Biochemist: The target is a thiamine pyrophosphate enzyme N-terminal TPP-binding domain-containing protein from Rhodobacterales, and the binder is a 79-residue minibinder.

Target: MANTDFSVPASRVHDILREKGVNAVTTVPDFIQFALHDRLLNDPGMTYVECAAENQALTCAMGMYVGGMEPIVMVQNQGLFNCINTLRSVGIDANIPLVILVGAFGREFDNLGKPLTESRRVMVNRTQPVVEALKLPFYAIETPDDLPRIAEAFDTARARKQAAVVHFGYFPAWN

Starting binder: MDRAELLENLLRAFEDDGPEGNDEIQMAAFGFLIARQILKSKGIDDPDDSDEEDREFLEALLEVVDDPEVREKIEEHLS

In silico complex, binder last:
């Protein structure tokens, strides 16, 4: 009903990331995930690296993974479009099981609760089809009931030795 | 996947991206060096075998990295 019904608690996302062993974040910071960014930036157990471009966030995370850390990548939906080739090389060819957290920038309010592909905004309605065209898993997080999909994304990425995308349809809440 | 397999996959991926992959390779080297420094500072350092794999990865990167600052940092780690 209210738009806030589509906000997941950033604290619950944070707890899941810690449970999965995440200790590093590479990012081009975004407004959608700002509450989660704030928690991770202030977590002494997280190495938080801000990158100039999304392809660099992916390759920095790849280097961290090879170096023995467990990173995630955080970008906006348009940031995925900026790094599709790197997503292919790192997340498919190199078999790096990175989980990529994506914020749905530009999503219109009357699309909330409906399929992302019905959005009038190209950067919203094309994100899932593009990820699926790469044959990468896409996990939509639309309400708090979807939180278990985050852990599933890590399990799938690790089992397949490929990237997986977790997509936040609305701003995570500050609690 | 063990570290040697990861290194082989990474080297292949860099070759597939050609000359434009050079910036990507530099950022990967940077990420690797950051990770190793942090793990050492926390006392979560690996056995001698991981040190050999680290060396092999960095030596392979020096063949393709051209940023002088990144090259210098890699060389300091190897020395």
């Amino acid at each position: 009903m209210a738009n806030t019904d589509f906000s997941v608690p950033a604290s619950r996302v944070h707890d899941i990331l810690r449970e999965k062993g995440v200790n590093a974040v590479t990012t081009v910071p975004d407004f959608i995930q700002f509450a989660l960014h704030d928690r991770l930036l202030n977590d002494p157990g997280m190495t938080y690296v801000e990158c100039a471009a999304e392809n660099q966030a992916l390759t920095c995370a790849m280097g961290m993974y090879v170096g023995g850390m467990e990173p995630i990548v955080m970008v906006q939906n348009q940031g995925l479009f900026n790094c599709i080739n790197t997503l292919r090389s790192v997340g498919i060819d190199a078999n790096i099981p990175l989980v990529i957290l994506v914020g749905a920038f530009g999503r219109e309010f009357d699309n909330l609760g409906k399929p992302l592909t019905e959005s009038r905004r190209v950067m919203v309605n094309r994100t899932q089809p593009v990820v699926e065209a790469l044959k990468l898993p896409f996990y939509a997080i639309e309400t708090p009931d979807d939180l278990p999909r985050i852990a599933e994304a890590f399990d799938t990425a690790r089992a397949r030795k490929q990237a997986a995308v977790v997509h936040f349809g609305y701003f995570p809440a500050w609690n | 996947m063990d570290r040697a397999e990861l290194l082989e996959n990474l080297l292949r991926a860099f070759e597939d991206d050609g000359p434009e992959g050079n910036d990507e390779i530099q950022m990967a080297a940077f990420g690797f060096l950051i990770a190793r420094q942090i793990l050492k500072s926390k006392g979560i350092d690996d056995p001698d075998d991981s040190d050999e794999e680290d060396r092999e990865f960095l030596e392979a990167l020096l063949e393709v990295v051209d940023d002088p600052e990144v090259r210098e940092k890699i060389e300091e780690h190897l020395s």

Where do they meet?

Structural biologist: The site centers on a target helix carrying T59, C60, M62, G63, M64 and V66, the following loop with G68 and M69, and a second helix spanning T86 to A94. The binder faces it mainly with its first two helices. Every structure and binding outcome here is computed, not measured.

Biochemist: The first round is F30L, in the binder's second helix. What does the phenylalanine touch?

Structural biologist: It only grazes target C60. With leucine, predicted binding is reduced, and the variant has no reliable placement on the target. So light a contact hardly explains that, though the ring may support the binder's own packing.

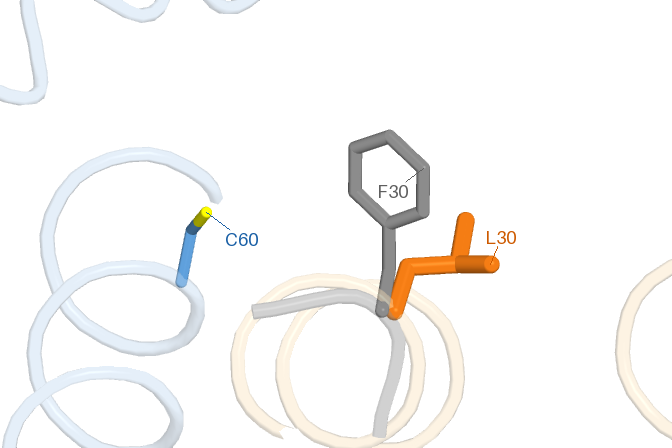
F30L overlaid on the earlier design's pose near target C60, with the old side chain gray, the new one orange and target residues blue. Throughout, dashed lines are the polar contacts of just the one model drawn; the discussion ignores those that don't recur across predictions.

Biochemist: What about its neighbor, with G31L?

Structural biologist: G31 lies lightly against target C60, G63 and M64. The calculation strongly disfavors leucine and finds no convincing bound arrangement. Glycine probably lets the helices approach closely, leaving no room for a bulky side chain.

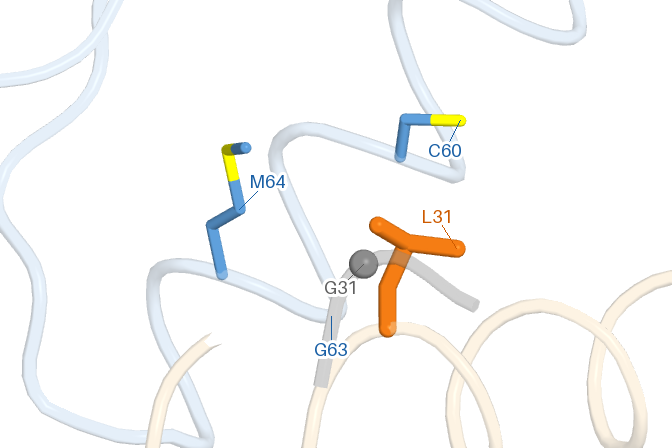
G31L with target C60, G63 and M64.

Biochemist: Q26N shortens a side chain on the same helix.

Structural biologist: Q26 has no consistent contact with the target. Predicted binding is sharply reduced, and the binder's position becomes uncertain. The contacts offer no explanation, although asparagine's weaker helix preference might matter.

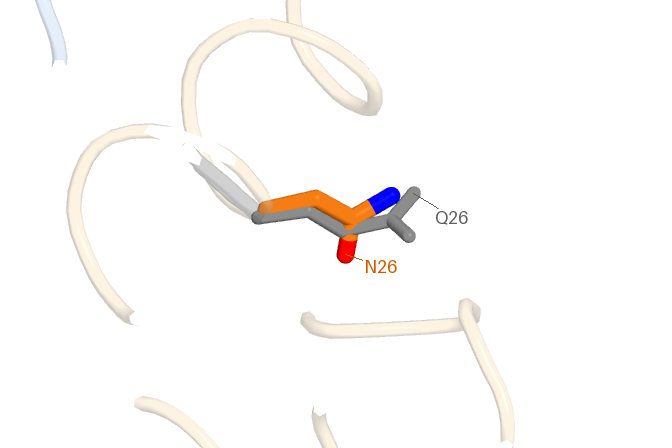
Q26N overlaid on the earlier design's pose, with no target residue close enough to draw.

Biochemist: And L10P, in the first helix?

Structural biologist: L10 rests against target M62. Proline is heavily disfavored by the calculation, with no trustworthy complex emerging. It lacks the backbone NH for helical hydrogen bonding, so it likely distorts the helix while also giving up leucine's hydrophobic reach.

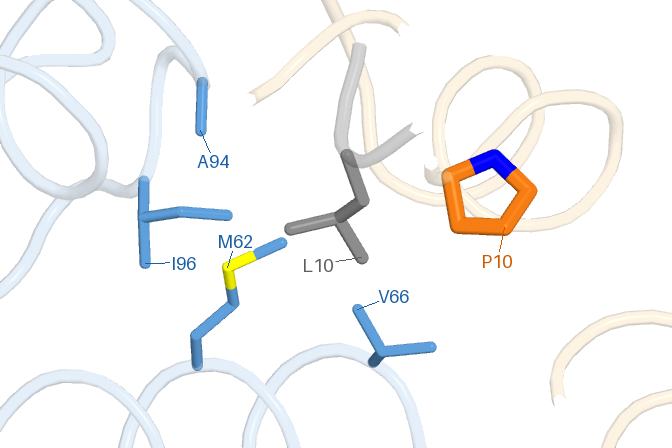
L10P with target M62, V66, A94 and I96.

Biochemist: One turn along, what does A13V do?

Structural biologist: The alanine just brushes target S89 and A94. Predicted binding is improved, so this becomes the best design so far. Valine sits snugly against both, suggesting that its extra methyl groups fill spare room. Binder R12 also gains a hydrogen bond to the backbone of target D93, while binder E24 loses its packing against target T86.

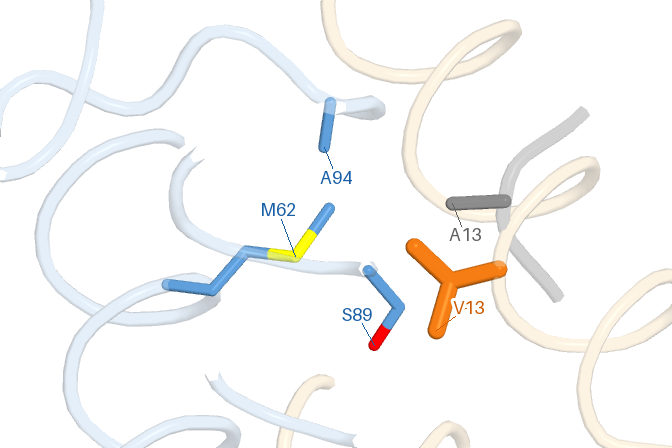
A13V with target M62, S89 and A94.

Biochemist: D17E keeps the charge and adds a methylene. Where is the aspartate?

Structural biologist: In the loop after the first helix, forming a salt bridge with target R88 and a hydrogen bond with target S89. Predicted binding is essentially unchanged, and D17 stays. Glutamate holds neither contact, but binder E24 and A28 pick up contacts with target T59. Either those compensate, or the loop's polar pairings contribute little.

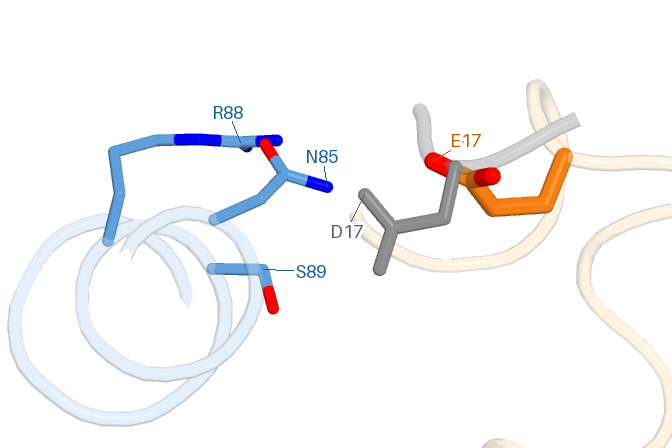
D17E with target N85, R88 and S89.

Biochemist: What happens with L10M?

Structural biologist: Leucine's partner is still target M62. The calculation favors methionine, and it is carried forward. M10 reaches both M62 and V66 on the target, probably because a longer, flexible chain can follow that hydrophobic surface. Binder L7 gains packing on V66, and binder F14 on T59 and M62. Binder R3 and R12 lose their hydrogen bonds to the target backbone, and binder D16 is no longer near the like charge of target D93.

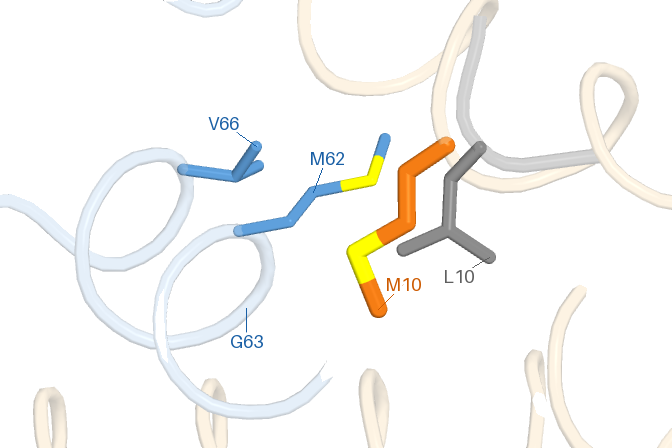
L10M with target M62, G63 and V66.

Biochemist: The next round combines L7E and E24Y.

Structural biologist: L7, in the first helix, leans on target V66. E24, in the second, lies against target T59 and hydrogen-bonds to T86. Together the edits improve predicted binding, and both join the best design so far. E7 barely reaches V66, Y24 spreads across target N55, T59 and T86, and binder R12 regains its bond to D93. The ring's broader coverage might help, as might replacing a partly exposed leucine with a charge, but this round cannot separate them.

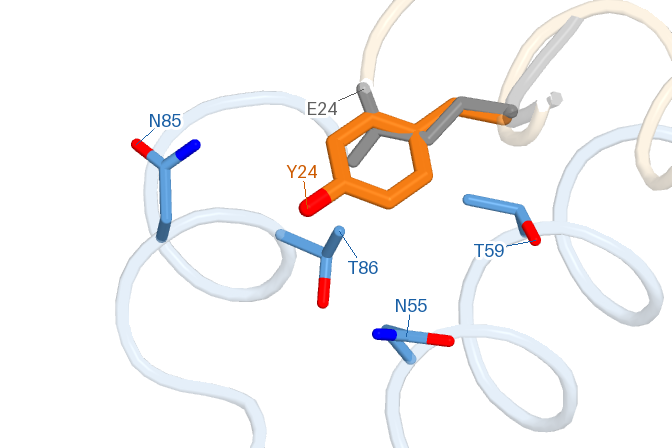
E24Y with target N55, T59, N85 and T86.

Biochemist: How does M10F fare?

Structural biologist: Methionine bridges target M62 and V66. With phenylalanine, predicted binding is reduced, so M10 remains. The ring touches the same residues, while binder R12 loses its bond to D93. Taking leucine, proline and phenylalanine together, the position seems to prefer a long, adaptable hydrophobic chain on an intact helix.

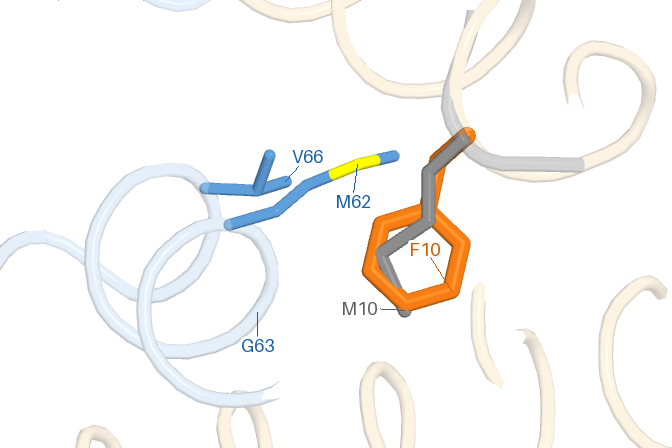
M10F with target M62, G63 and V66.

Biochemist: M27A trims a side chain in the second helix.

Structural biologist: M27 lies across target Q56 and C60. The calculation shows no real preference, and methionine is retained. Alanine keeps the Q56 contact and gives up C60, which suggests that reaching the cysteine from here adds little.

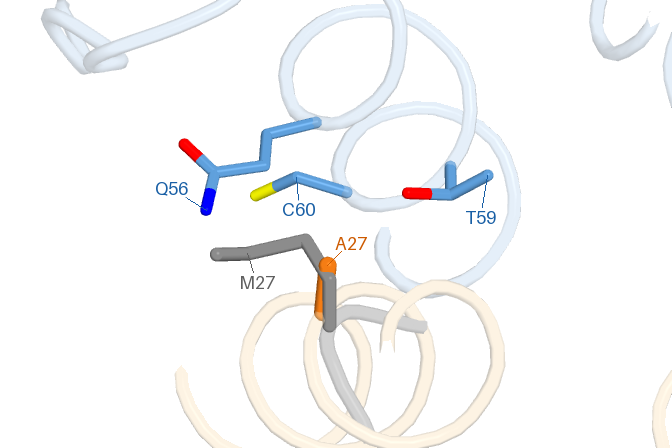
M27A with target Q56, T59 and C60.

Biochemist: Y24E restores the original residue while leaving E7 in place.

Structural biologist: Tyrosine covers target N55, T59 and T86. Predicted binding is about the same, so Y24 stays. Glutamate again packs against T59 and hydrogen-bonds to T86. Binder A28 gains contact with T59, while binder V13 and F14 lose target S89. Since the ring appears dispensable, L7E may account for more of the paired gain, though its contacts don't show why.

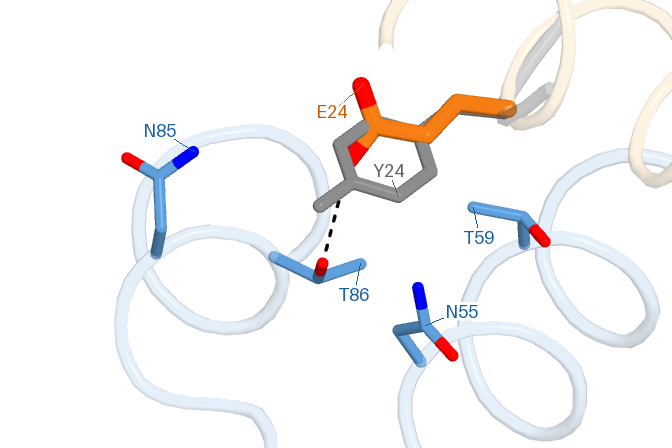
Y24E with target N55, T59, N85 and T86.

Biochemist: And D23A, next door?

Structural biologist: D23 has no regular partner on the target. The edit leaves predicted binding unchanged and is not adopted. Alanine makes no lasting contact either, as fits a position outside the interface.

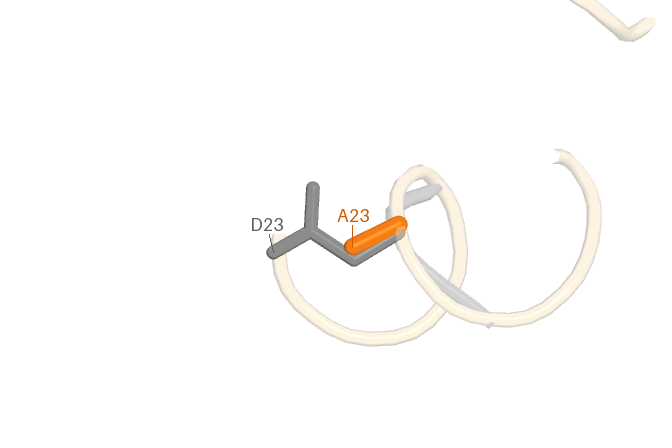
D23A, with no target residue close enough to draw.

Biochemist: What about R3V, near the start of the first helix?

Structural biologist: By now R3 only skims target V66. Predicted binding is greatly reduced, with no dependable docked structure, so arginine stays. That faint contact doesn't explain the drop. The charge or arginine's better helix preference may support the binder itself.

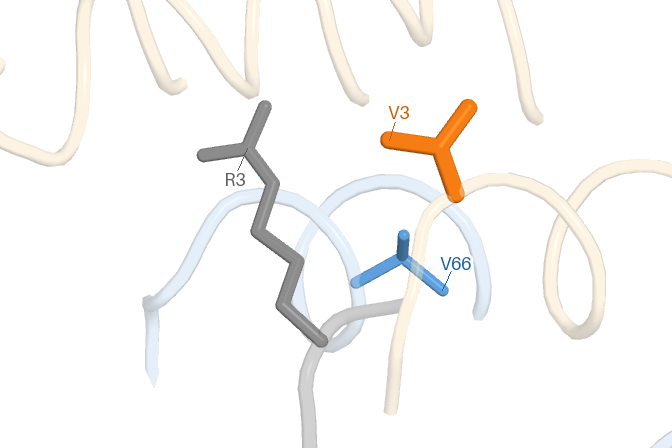
R3V overlaid on the earlier design's pose near target V66.

Biochemist: I34T puts a hydroxyl into the second helix.

Structural biologist: I34 makes glancing contact with target T47 and M64. Threonine is neither favored nor disfavored by the calculation, and isoleucine is kept. T34 grazes only M64. Binder F30 and I38 settle against target C60 and T47 respectively, while R12's bond drops out. Neighbors may make up for the smaller side chain.

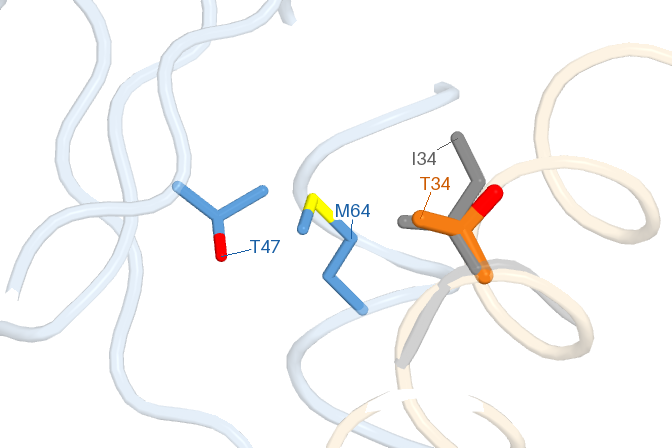
I34T with target T47 and M64.

Biochemist: Y24F takes a hydroxyl away.

Structural biologist: The tyrosine rests on target N55, T59 and T86. Predicted binding holds level, and Y24 is retained. Phenylalanine covers the same residues, so the hydroxyl looks unnecessary. Binder R12's bond disappears again, evidently at little cost.

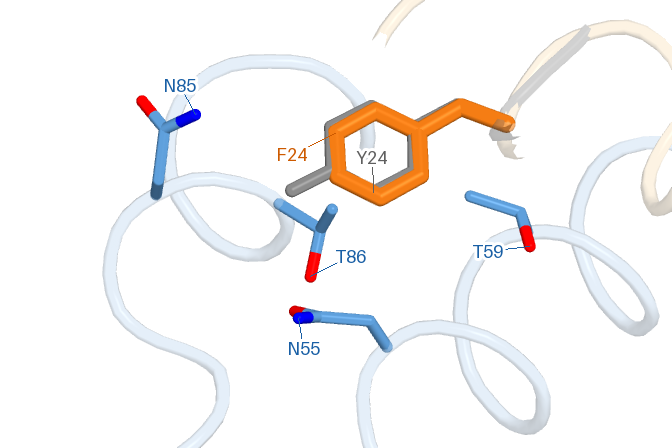
Y24F with target N55, T59, N85 and T86.

Biochemist: What does L39M do?

Structural biologist: L39, late in the second helix, sits against target G68 and M69. There is no appreciable change in predicted binding, and leucine stays. Methionine keeps both contacts, and binder I38 adds one with target T47. Either hydrophobic chain seems adequate for this loop.

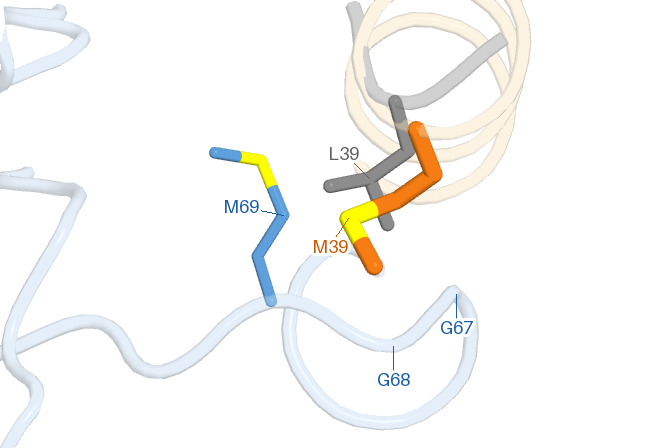
L39M with target G67, G68 and M69.

Biochemist: And D49W, in a binder loop?

Structural biologist: The aspartate has no persistent target contact. Predicted binding is effectively unchanged, so the edit is left behind. Tryptophan does lie against target V66, G67 and G68, while binder R12's bond is lost. Extra contact at the rim may not repay the cost of holding a large loop side chain in place.

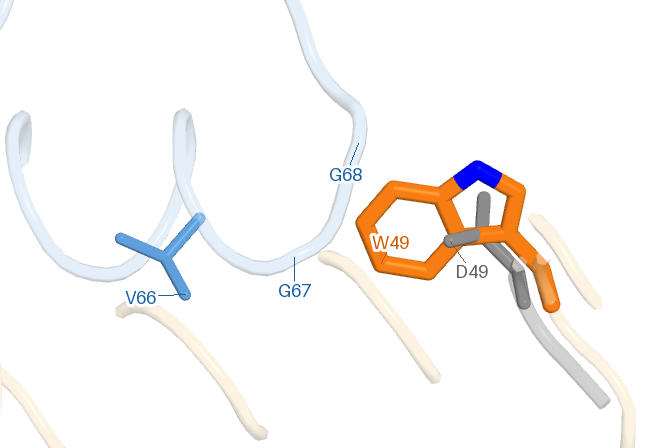
D49W with target V66, G67 and G68.

Biochemist: Which design is best overall?

Structural biologist: The one carrying L7E, L10M, A13V and E24Y. Its predicted binding is greatly improved over the start, and its modelled interface is confident.

Final binder: MDRAELEENMLRVFEDDGPEGNDYIQMAAFGFLIARQILKSKGIDDPDDSDEEDREFLEALLEVVDDPEVREKIEEHLS

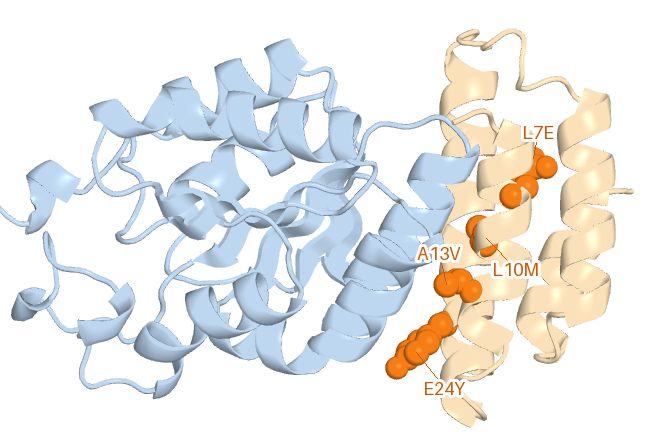
The final complex, with the target pale blue, the binder pale orange and side chains that differ from the start as orange spheres.

Biochemist: So what does this target want from a binder?

Structural biologist: The predictions favor well-fitted hydrophobic packing around target M62 and V66, extending to S89 and A94. On the binder, that means flexible methionine at 10 and compact valine at 13, with F14 alongside. The second helix runs close to the target, with glycine preferred at 31 and F32, A35 and L39 covering the stretch from target G63 to M69. Binder N9 and R36 hydrogen-bond to the target backbone. Like F14, F32 and A35, they are never edited, so their importance is inferred from the structure alone.

Binder position 24 accepts an aromatic ring or glutamate, and glutamate at 7 belongs to a favored pair. Positions 17, 23, 27, 34, 39 and 49 tolerate the edits tried, without predicted gain. The calculation argues against bulk at 31 and against proline or phenylalanine at 10. It also favors keeping R3, Q26 and F30, so a residue that makes little contact with the target is not necessarily free to change.